# Minibinder mutations against a YHS domain-containing protein

The target was a YHS domain-containing protein from Hyphomicrobiales, and the starting design was a 73-residue minibinder. All structures and changes in binding described here were computed, not measured.

Target: MSLVKQSRRFVLAGLAMGLAAAALPSQAAEDVSFNTTYGLALRGFDPVGYFTENRAVKGLPTITTTYKGAIYEFASDANKATFLANPEKYVPQFGGFCAWATSQGYKADIDPHAFAVNDGKLYVNFSSFFRDKFHEDLKNNTAKAEANWAKVRTLTEIAR

Starting design: MVEGLSYEEKEELAEKYLQKVKDEINRFQTFLKLYIPHKGIKDVEGFSDEEYYDLLIETYEHYREDKKKRDGR

Co-folded model of the target and the binder:
């Protein structure tokens, strides 16, 4: 069977089921509302750095805190203190899942570099392409994502 | 460069490289899944073969740019 026919079968059977080998770890025992890798949020990127430096800033494994079951890493003790003073300001929207995917009813992983801070809120996306698509119609896409989140947060399937 | 690697280091590196290939396949499939609604496509089941080829080609072009950005970091 050609690669194209195999791809079509995977799409028709659901994309999350396509290369299920990549999703071999079954559902994590963790809260499915939060996008973590072995408990680590944002692939270890500093949630405060997005706001203060307008770029993806890598945190340090020696500067951490746990908030609502997710581990956050920070580039400095100052950023950690900033986070602790108001964590909800800095945590990514939609549990740290792809904002575009959430607006479309899917749960997907993210590229920590594919971010935007809008109206004081952090959004992360699967790629810069989908970040740009989410941002092109921010009001409508945010409304869709907010409307979908109650269901999306319960999904166990994560497109990676 | 495999020169100077022990047997155990070679095995570990080979496993790491195969996992990277698997990860890129998964990433393309996810890109396709997320690209479908971007195009306003509600159901790919009704696509002709040619429509599906176009979808794969378009998706690959964006995936390639994504990978280029990731590799340049």
């Amino acid at each position: 069977m050609s690669l194209v026919k195999q791809s079509r079968r995977f799409v028709l059977a659901g994309l999350a089921m396509g290369l299920a080998a990549a999703a071999l770890p079954s559902q994590a025992a963790e809260d499915v509302s939060f996008n973590t890798t072995y408990g680590l949020a944002l692939r270890g990127f500093d949630p405060v750095g997005y706001f203060t430096e307008n770029r993806a800033v890598k945190g340090l494994p020696t500067i951490t805190t746990t908030y609502k079951g997710a581990i956050y890493e920070f580039a400095s003790d100052a950023n950690k203190a900033t986070f602790l003073a108001n964590p909800e300001k800095y945590v990514p929207q939609f549990g740290g899942f792809c904002a575009w995917a959430t607006s479309q009813g899917y749960k997907a992983d993210i590229d920590p570099h594919a971010f935007a801070v809008n109206d004081g809120k952090l959004y992360v996306n699967f790629s810069s392409f989908f970040r740009d698509k989410f941002h092109e119609d921010l009001k409508n896409n945010t409304a869709k994502a907010e409307a979908n989140w109650a269901k999306v947060r319960t999904l166990t399937e994560i497109a990676r | 460069m495999v020169e100077g690697l022990s047997y155990e280091e070679k095995e570990e590196l080979a496993e790491k490289y195969l996992q990277k290939v698997k990860d890129e396949i998964n990433r393309f499939q996810t890109f396709l899944k997320l690209y479908i609604p971007h195009k306003g496509i509600k159901d790919v089941e009704g696509f002709s073969d040619e429509e599906y080829y176009d979808l794969l080609i378009e998706t690959y072009e964006h995936y390639r740019e994504d990978k280029k950005k990731r590799d340049g970091r």

The binder's second helix lay across an aromatic patch formed by target W100, F126, F129 and F130. Its third helix ran from the target's N-terminal helix, around V4 and R8, toward target S128, D111 and H113. Each step mutated the baseline, the best design up to that point.

## Helix 2 and the aromatic patch

Step 1 introduced L34M/K69Y. L34 had rested against target W100, A101, F126 and F130, and K69 had hydrogen-bonded to target S128. Predicted affinity fell. M34 traded target W100 and A101 for Y106 and A108, while Y69 packed against target H113. Poorer pocket fit or the missing hydrogen bond could have been responsible.

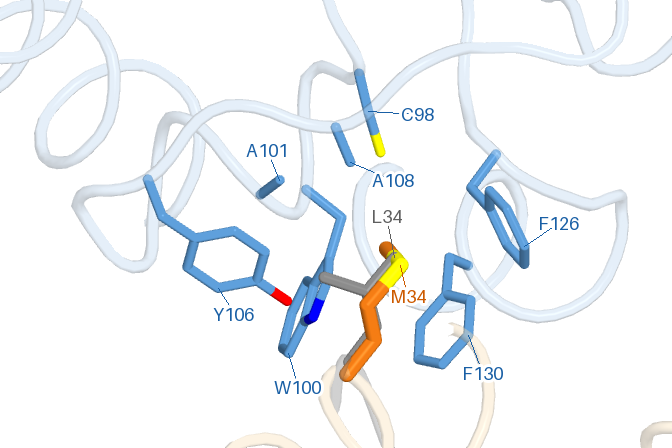
L34M near target W100, Y106 and F126, with the old side chain gray, the new one orange and target residues blue. Dashes in these pictures mark polar contacts in a single prediction; a bond that most other predictions lack is treated as absent in the text.

Step 2 combined N26L/L32Y/L34E/Y35H in helix 2. N26 had only grazed the target, L32 and Y35 had touched target V11 and F129 respectively, and L34 had occupied the aromatic patch. Predicted affinity fell sharply, and no reliable pose emerged. Burying a glutamate among aromatic rings was one plausible cost.

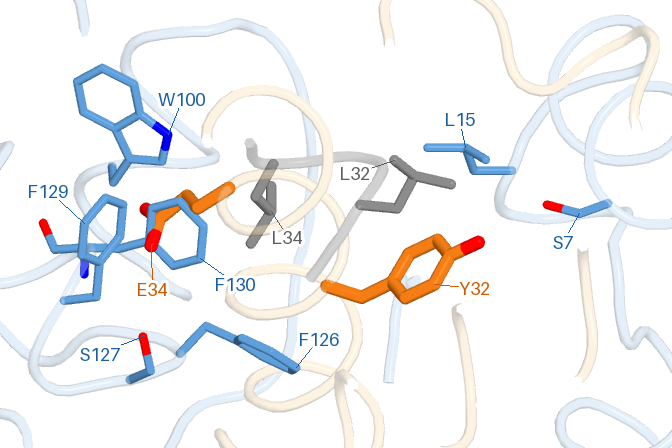
L34E and L32Y overlaid on the earlier pose, near target L15, W100 and F126.

In step 3, F31W/P37I replaced a ring lying against target F126, S127, F129 and F130 and a proline touching target Q104. Predicted affinity rose, making this the baseline. W31 kept the same partners and I37 added target W100 and Y106, although L34 lost its backbone hydrogen bond to target W100. The larger nonpolar side chains probably covered the patch more fully.

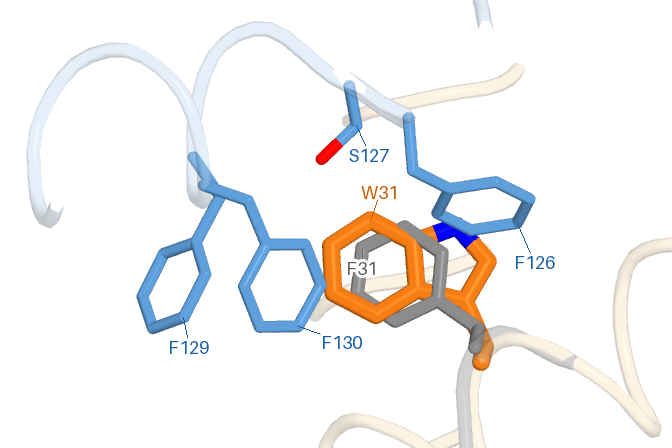
F31W beside target F126, S127, F129 and F130.

Step 4 made R27K/L32A/I37V/R70K. R27 had packed against target F126 and hydrogen-bonded to its backbone, L32 had met target V11, I37 had covered target W100, Q104 and Y106, and R70 had brushed target D111. A large fall in predicted affinity followed. V37 kept its partners, but K27 and A32 made only marginal contact, suggesting that lost packing contributed.

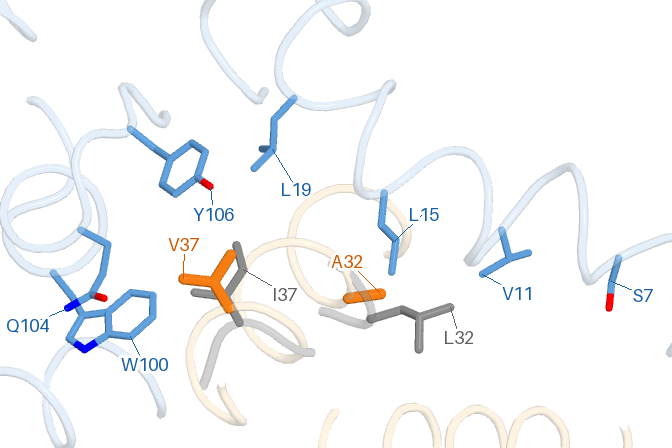
I37V and L32A with target V11, W100, Q104 and Y106.

## Helix 3 and neighboring contacts

Step 5 paired Y52L/D66E. Y52 had packed against target V4 and R8 and hydrogen-bonded to target S7 and R8, while D66 sat near the like-charged target D111. Predicted affinity fell. The pose shifted, L52 met target R9 instead, and E66 stayed near target D111. Leucine probably could not replace the tyrosine's ring and hydroxyl.

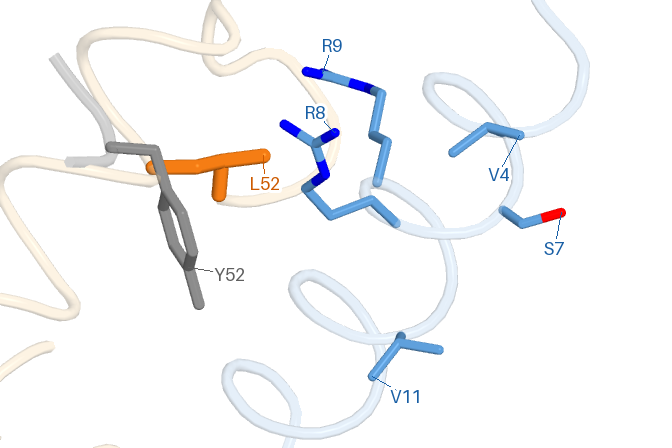
Y52L among target V4, S7, R8 and R9.

Y35I/R70L, in step 6, altered a helix 2 contact with target F129 and a faint helix 3 contact with target D111. The result was a fall in predicted affinity. I35 touched both target F129 and F130, and L70 remained peripheral, so the contacts offered no clear explanation.

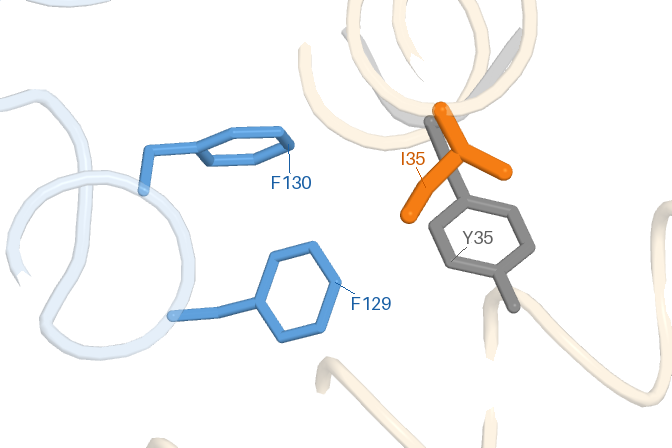
Y35I beside target F129 and F130.

Step 7 applied W31V/K69M to the tryptophan on the aromatic patch and the lysine bonded to target S128. Predicted affinity fell steeply. V31 scarcely reached target F126, and M69 touched target S128 without a hydrogen bond. Valine was likely too small for this site, though both mutations may have counted.

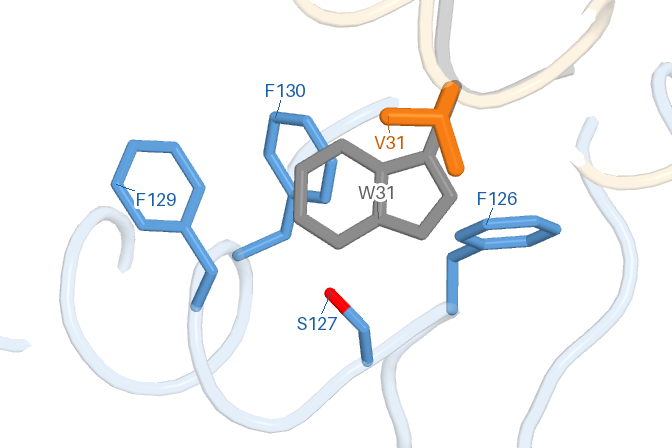
W31V with target F126, S127, F129 and F130.

Step 8, D49W/R73S, replaced the binder's salt-bridge partners for target R8 and D111, respectively. Predicted affinity fell. In a shifted pose, W49 lay against target R8, R9 and L12, and S73 retained only packing with target H113. The added surface apparently did not compensate for the lost charge pairs and neighboring contacts.

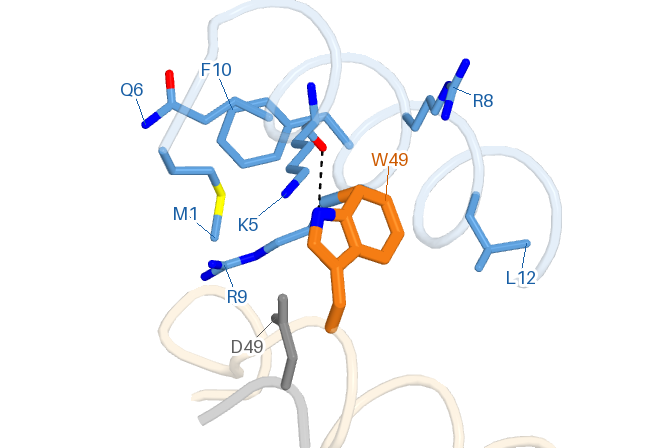
D49W near target R8, R9 and L12.

Step 9 introduced K20A/R27F/W31F/R73Q. K20 had no stable partner, R27 and W31 adjoined target F126, and R73 paired with target D111. Together they lowered predicted affinity. F27 kept packing but lost the hydrogen bond, F31 no longer reached target S127, and Q73 hydrogen-bonded to target H113 in place of the salt bridge. Any of these could have contributed.

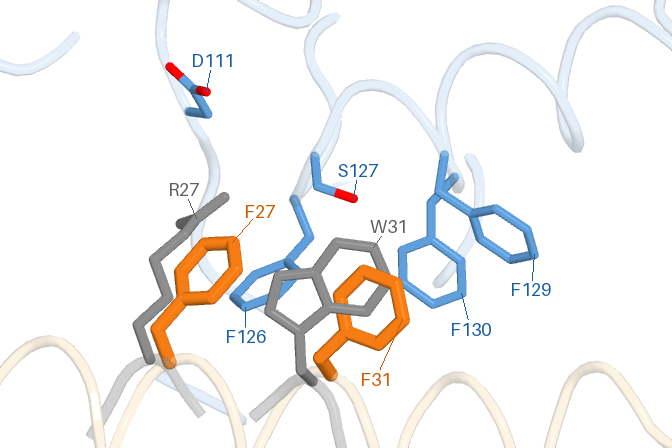
W31F and R27F around target F126, S127, F129 and F130.

## The target's N-terminal helix and adjoining surface

Step 10 made Q19R/Q29N/K33M/H38Y. Q19, in helix 1, had no stable contact. In helix 2, Q29 touched target F10, K33 formed a salt bridge with target E157, and H38 met target W100, F129 and K133. Predicted affinity rose, and all four mutations entered the baseline. R19 reached target L3, N29 hydrogen-bonded to target S7, M33 packed against target G14, L15, Y106 and A159, and Y38 kept the histidine's partners. Binder E15 also engaged target S2, L3 and V4. Broader coverage probably outweighed the lost salt bridge, but no mutation could be credited alone.

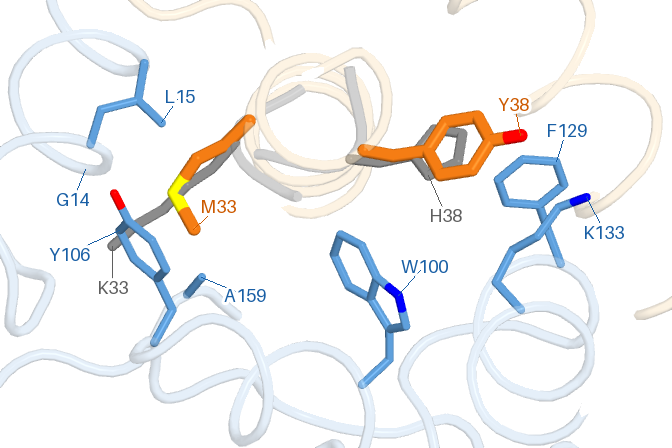
K33M and H38Y with target L15, W100, Y106, F129 and A159.

In step 11, R27H/Y52K changed the residues that packed and hydrogen-bonded at target F126 and at target S7 and R8. Predicted affinity fell far below the baseline, and the complex could not be placed with confidence. A lysine beside target R8 may have added repulsion to the loss of the ring.

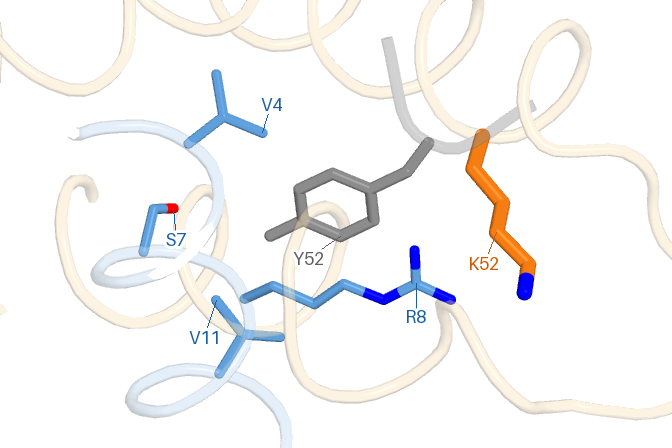
Y52K overlaid on the earlier pose, near target V4, S7 and R8.

Step 12 tested E15M/L34S. E15 had hydrogen-bonded to target S2 and L3, and L34 had packed against target W100, F126 and F130. Predicted affinity fell. M15 made no lasting contact, while S34 hydrogen-bonded to target Y106 but retained only F130 of its former partners. Serine probably left the pocket underfilled.

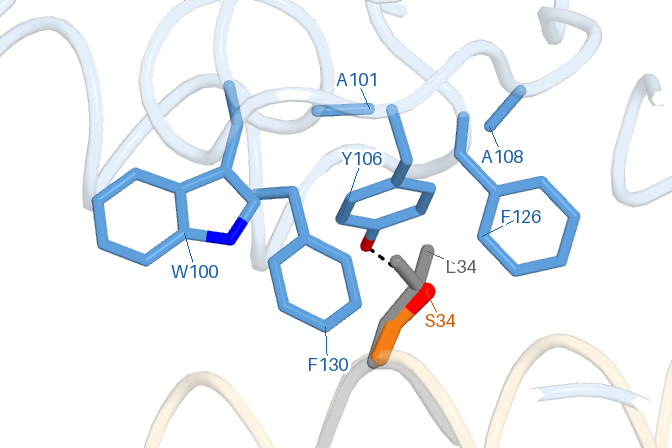
L34S among target W100, Y106, F126 and F130.

Step 13 combined A14L/E15R/Y53M/K69R. A14, E15 and Y53 had all been near target V4, and K69 had bonded to target S128. Predicted affinity held about level, so the baseline stayed. R15 disengaged, L14 and M53 only brushed target V4, and R69 preserved the hydrogen bond. E15's contacts thus seemed dispensable, pointing toward L34S as the cost in step 12.

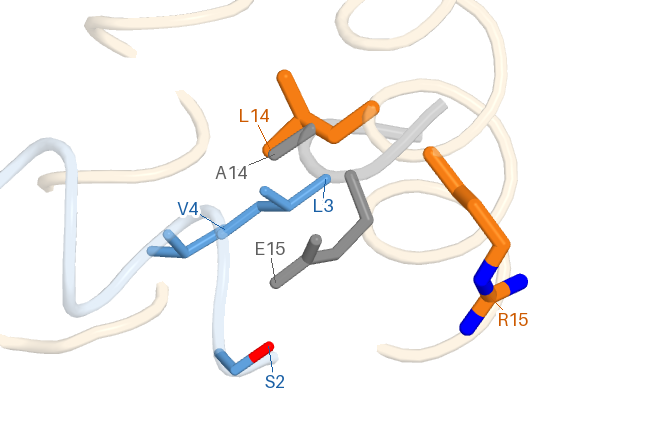
E15R and A14L near target S2, L3 and V4.

## The aromatic patch and its flanks

Step 14 revisited R27F/R73Q, at the arginines contacting target F126 and target D111 and H113. Predicted affinity was essentially unchanged. F27 and Q73 kept their packing but lost the polar bonds, which therefore appeared to matter little. This implicated W31F in step 9, although the baseline had since changed.

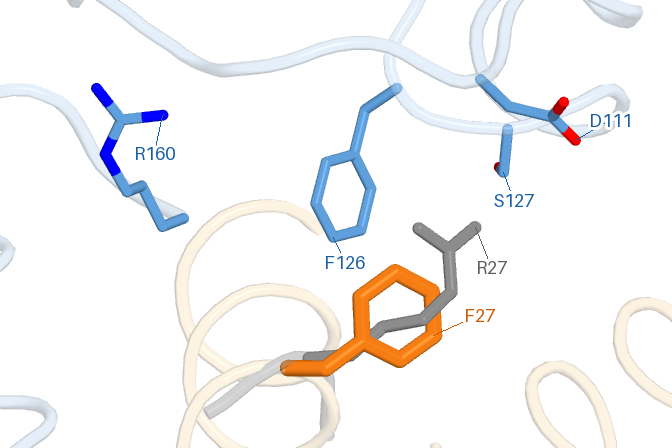
R27F with target D111, F126, S127 and R160.

Step 15 made L34A/Y35F/Y52F/R73L. L34 and Y35 had sat on the aromatic patch, Y52 at target V4, S7 and R8, and R73 at target D111 and H113. The fall in predicted affinity was large. A34 touched only target F130, F35 stayed on target F129, F52 packed without hydrogen bonds, and L73 disengaged. The emptied pocket and the missing Y52 hydroxyl were likely contributors.

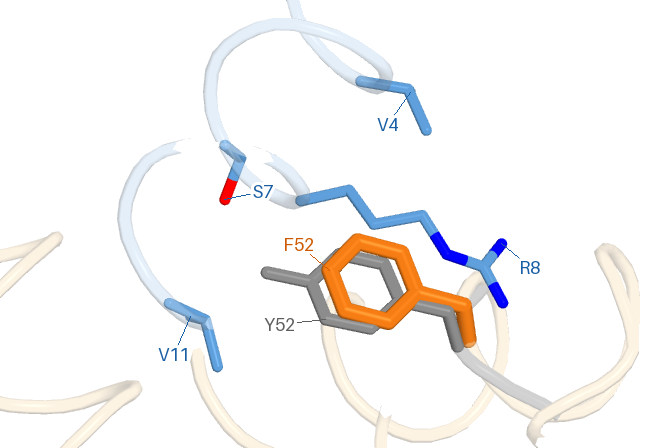
Y52F beside target V4, S7 and R8.

H62V/D66L, in step 16, changed the helix 3 residues next to target F129 and D111, respectively. Predicted affinity fell markedly. The pose shifted and neither new residue held a contact. Removing the like-charge pair evidently did not offset the disruption, perhaps because valine was too short to reach target F129.

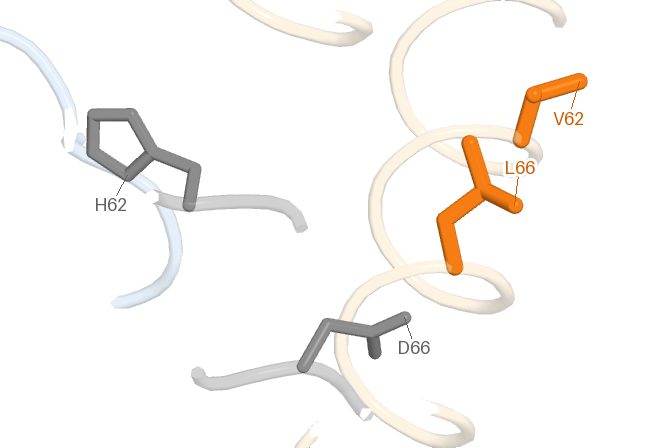
D66L and H62V, with the old binder overlaid on the new pose and no target residue close enough to draw.

Step 17 introduced R19K/T30S. R19 had touched target L3, and T30 had packed against target F126, A159 and R160. Predicted affinity barely moved. K19 still met target L3, and S30 lost packing with target R160 but kept the hydrogen bond to its backbone, suggesting that the threonine methyl added little.

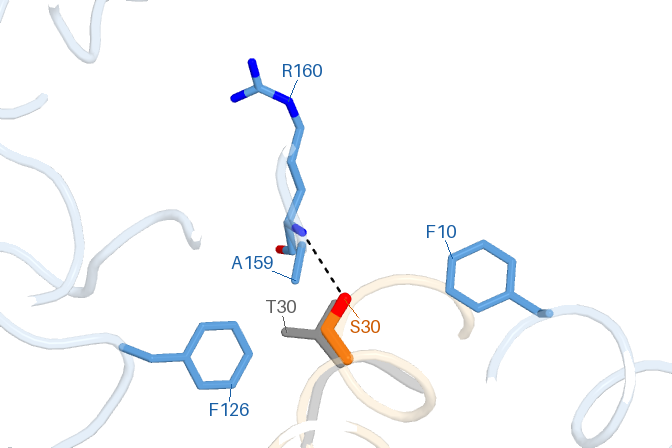
T30S near target F126, A159 and R160.

Step 18 applied L32Y/F47W. L32 had rested on target V11, and the backbone of loop residue F47 had hydrogen-bonded to target R8. Predicted affinity fell sharply, with no dependable pose. L32Y had also accompanied a lost pose in step 2, hinting at crowding near target V11, but it was never tested alone.

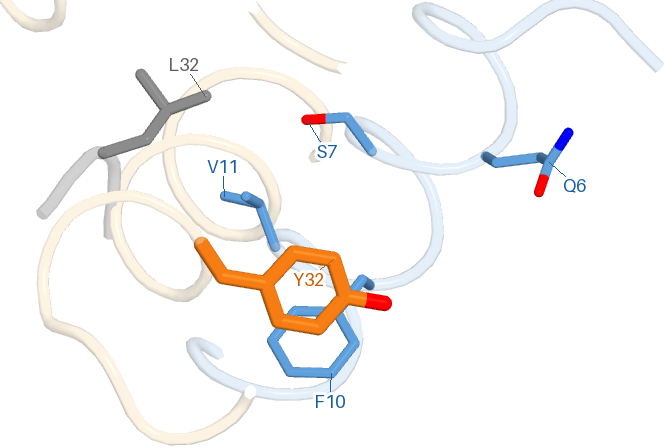
L32Y overlaid on the earlier pose, near target S7, F10 and V11.

In step 19, R19M/H62I replaced side chains touching target L3 and F129, respectively. Predicted affinity remained about the same. Both contacts persisted, suggesting that these sites needed sufficient reach more than polarity.

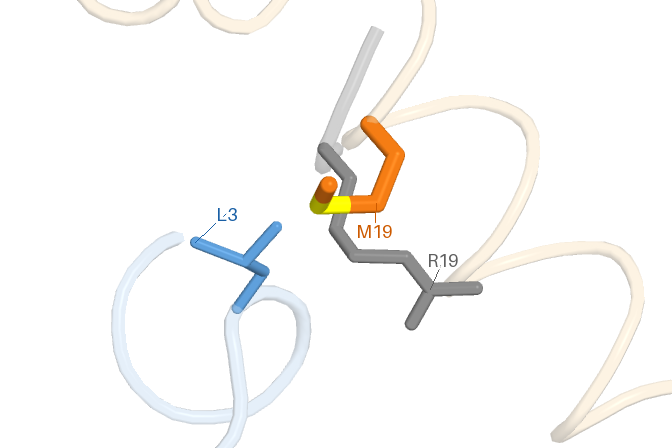
R19M beside target L3.

## The interface as a whole

The best design was that of step 10, carrying Q19R/Q29N/F31W/K33M/P37I/H38Y. Its predicted affinity exceeded that of the start, and its interface was modelled with confidence.

Final design: MVEGLSYEEKEELAEKYLRKVKDEINRFNTWLMLYIIYKGIKDVEGFSDEEYYDLLIETYEHYREDKKKRDGR

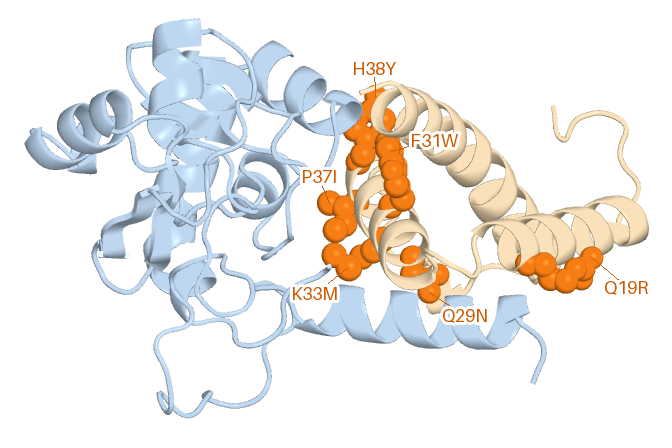
The final complex, with the target pale blue, the binder pale orange and side chains differing from the start as orange spheres.

The predictions favored substantial nonpolar side chains on binder helix 2: W31 and L34 against the aromatic patch, M33 and I37 toward target L15 and Y106, and L32 on target V11, with Y35 and Y38 against target F129. Along the target's N-terminal helix, they favored binder Y52 for combined packing and hydrogen bonding, and D49 opposite target R8. Binder positions 19, 27, 30, 62 and 69 accepted substitutions that preserved their main contact, whereas the polar bonds of E15 and R73 appeared expendable.

The predictions argued against shrinking binder position 31, placing small or charged residues at 34, substituting a bulky ring at 32, replacing Y52, or losing the contact from 62 to target F129. Because every mutation came in a combination, these preferences remained inferences.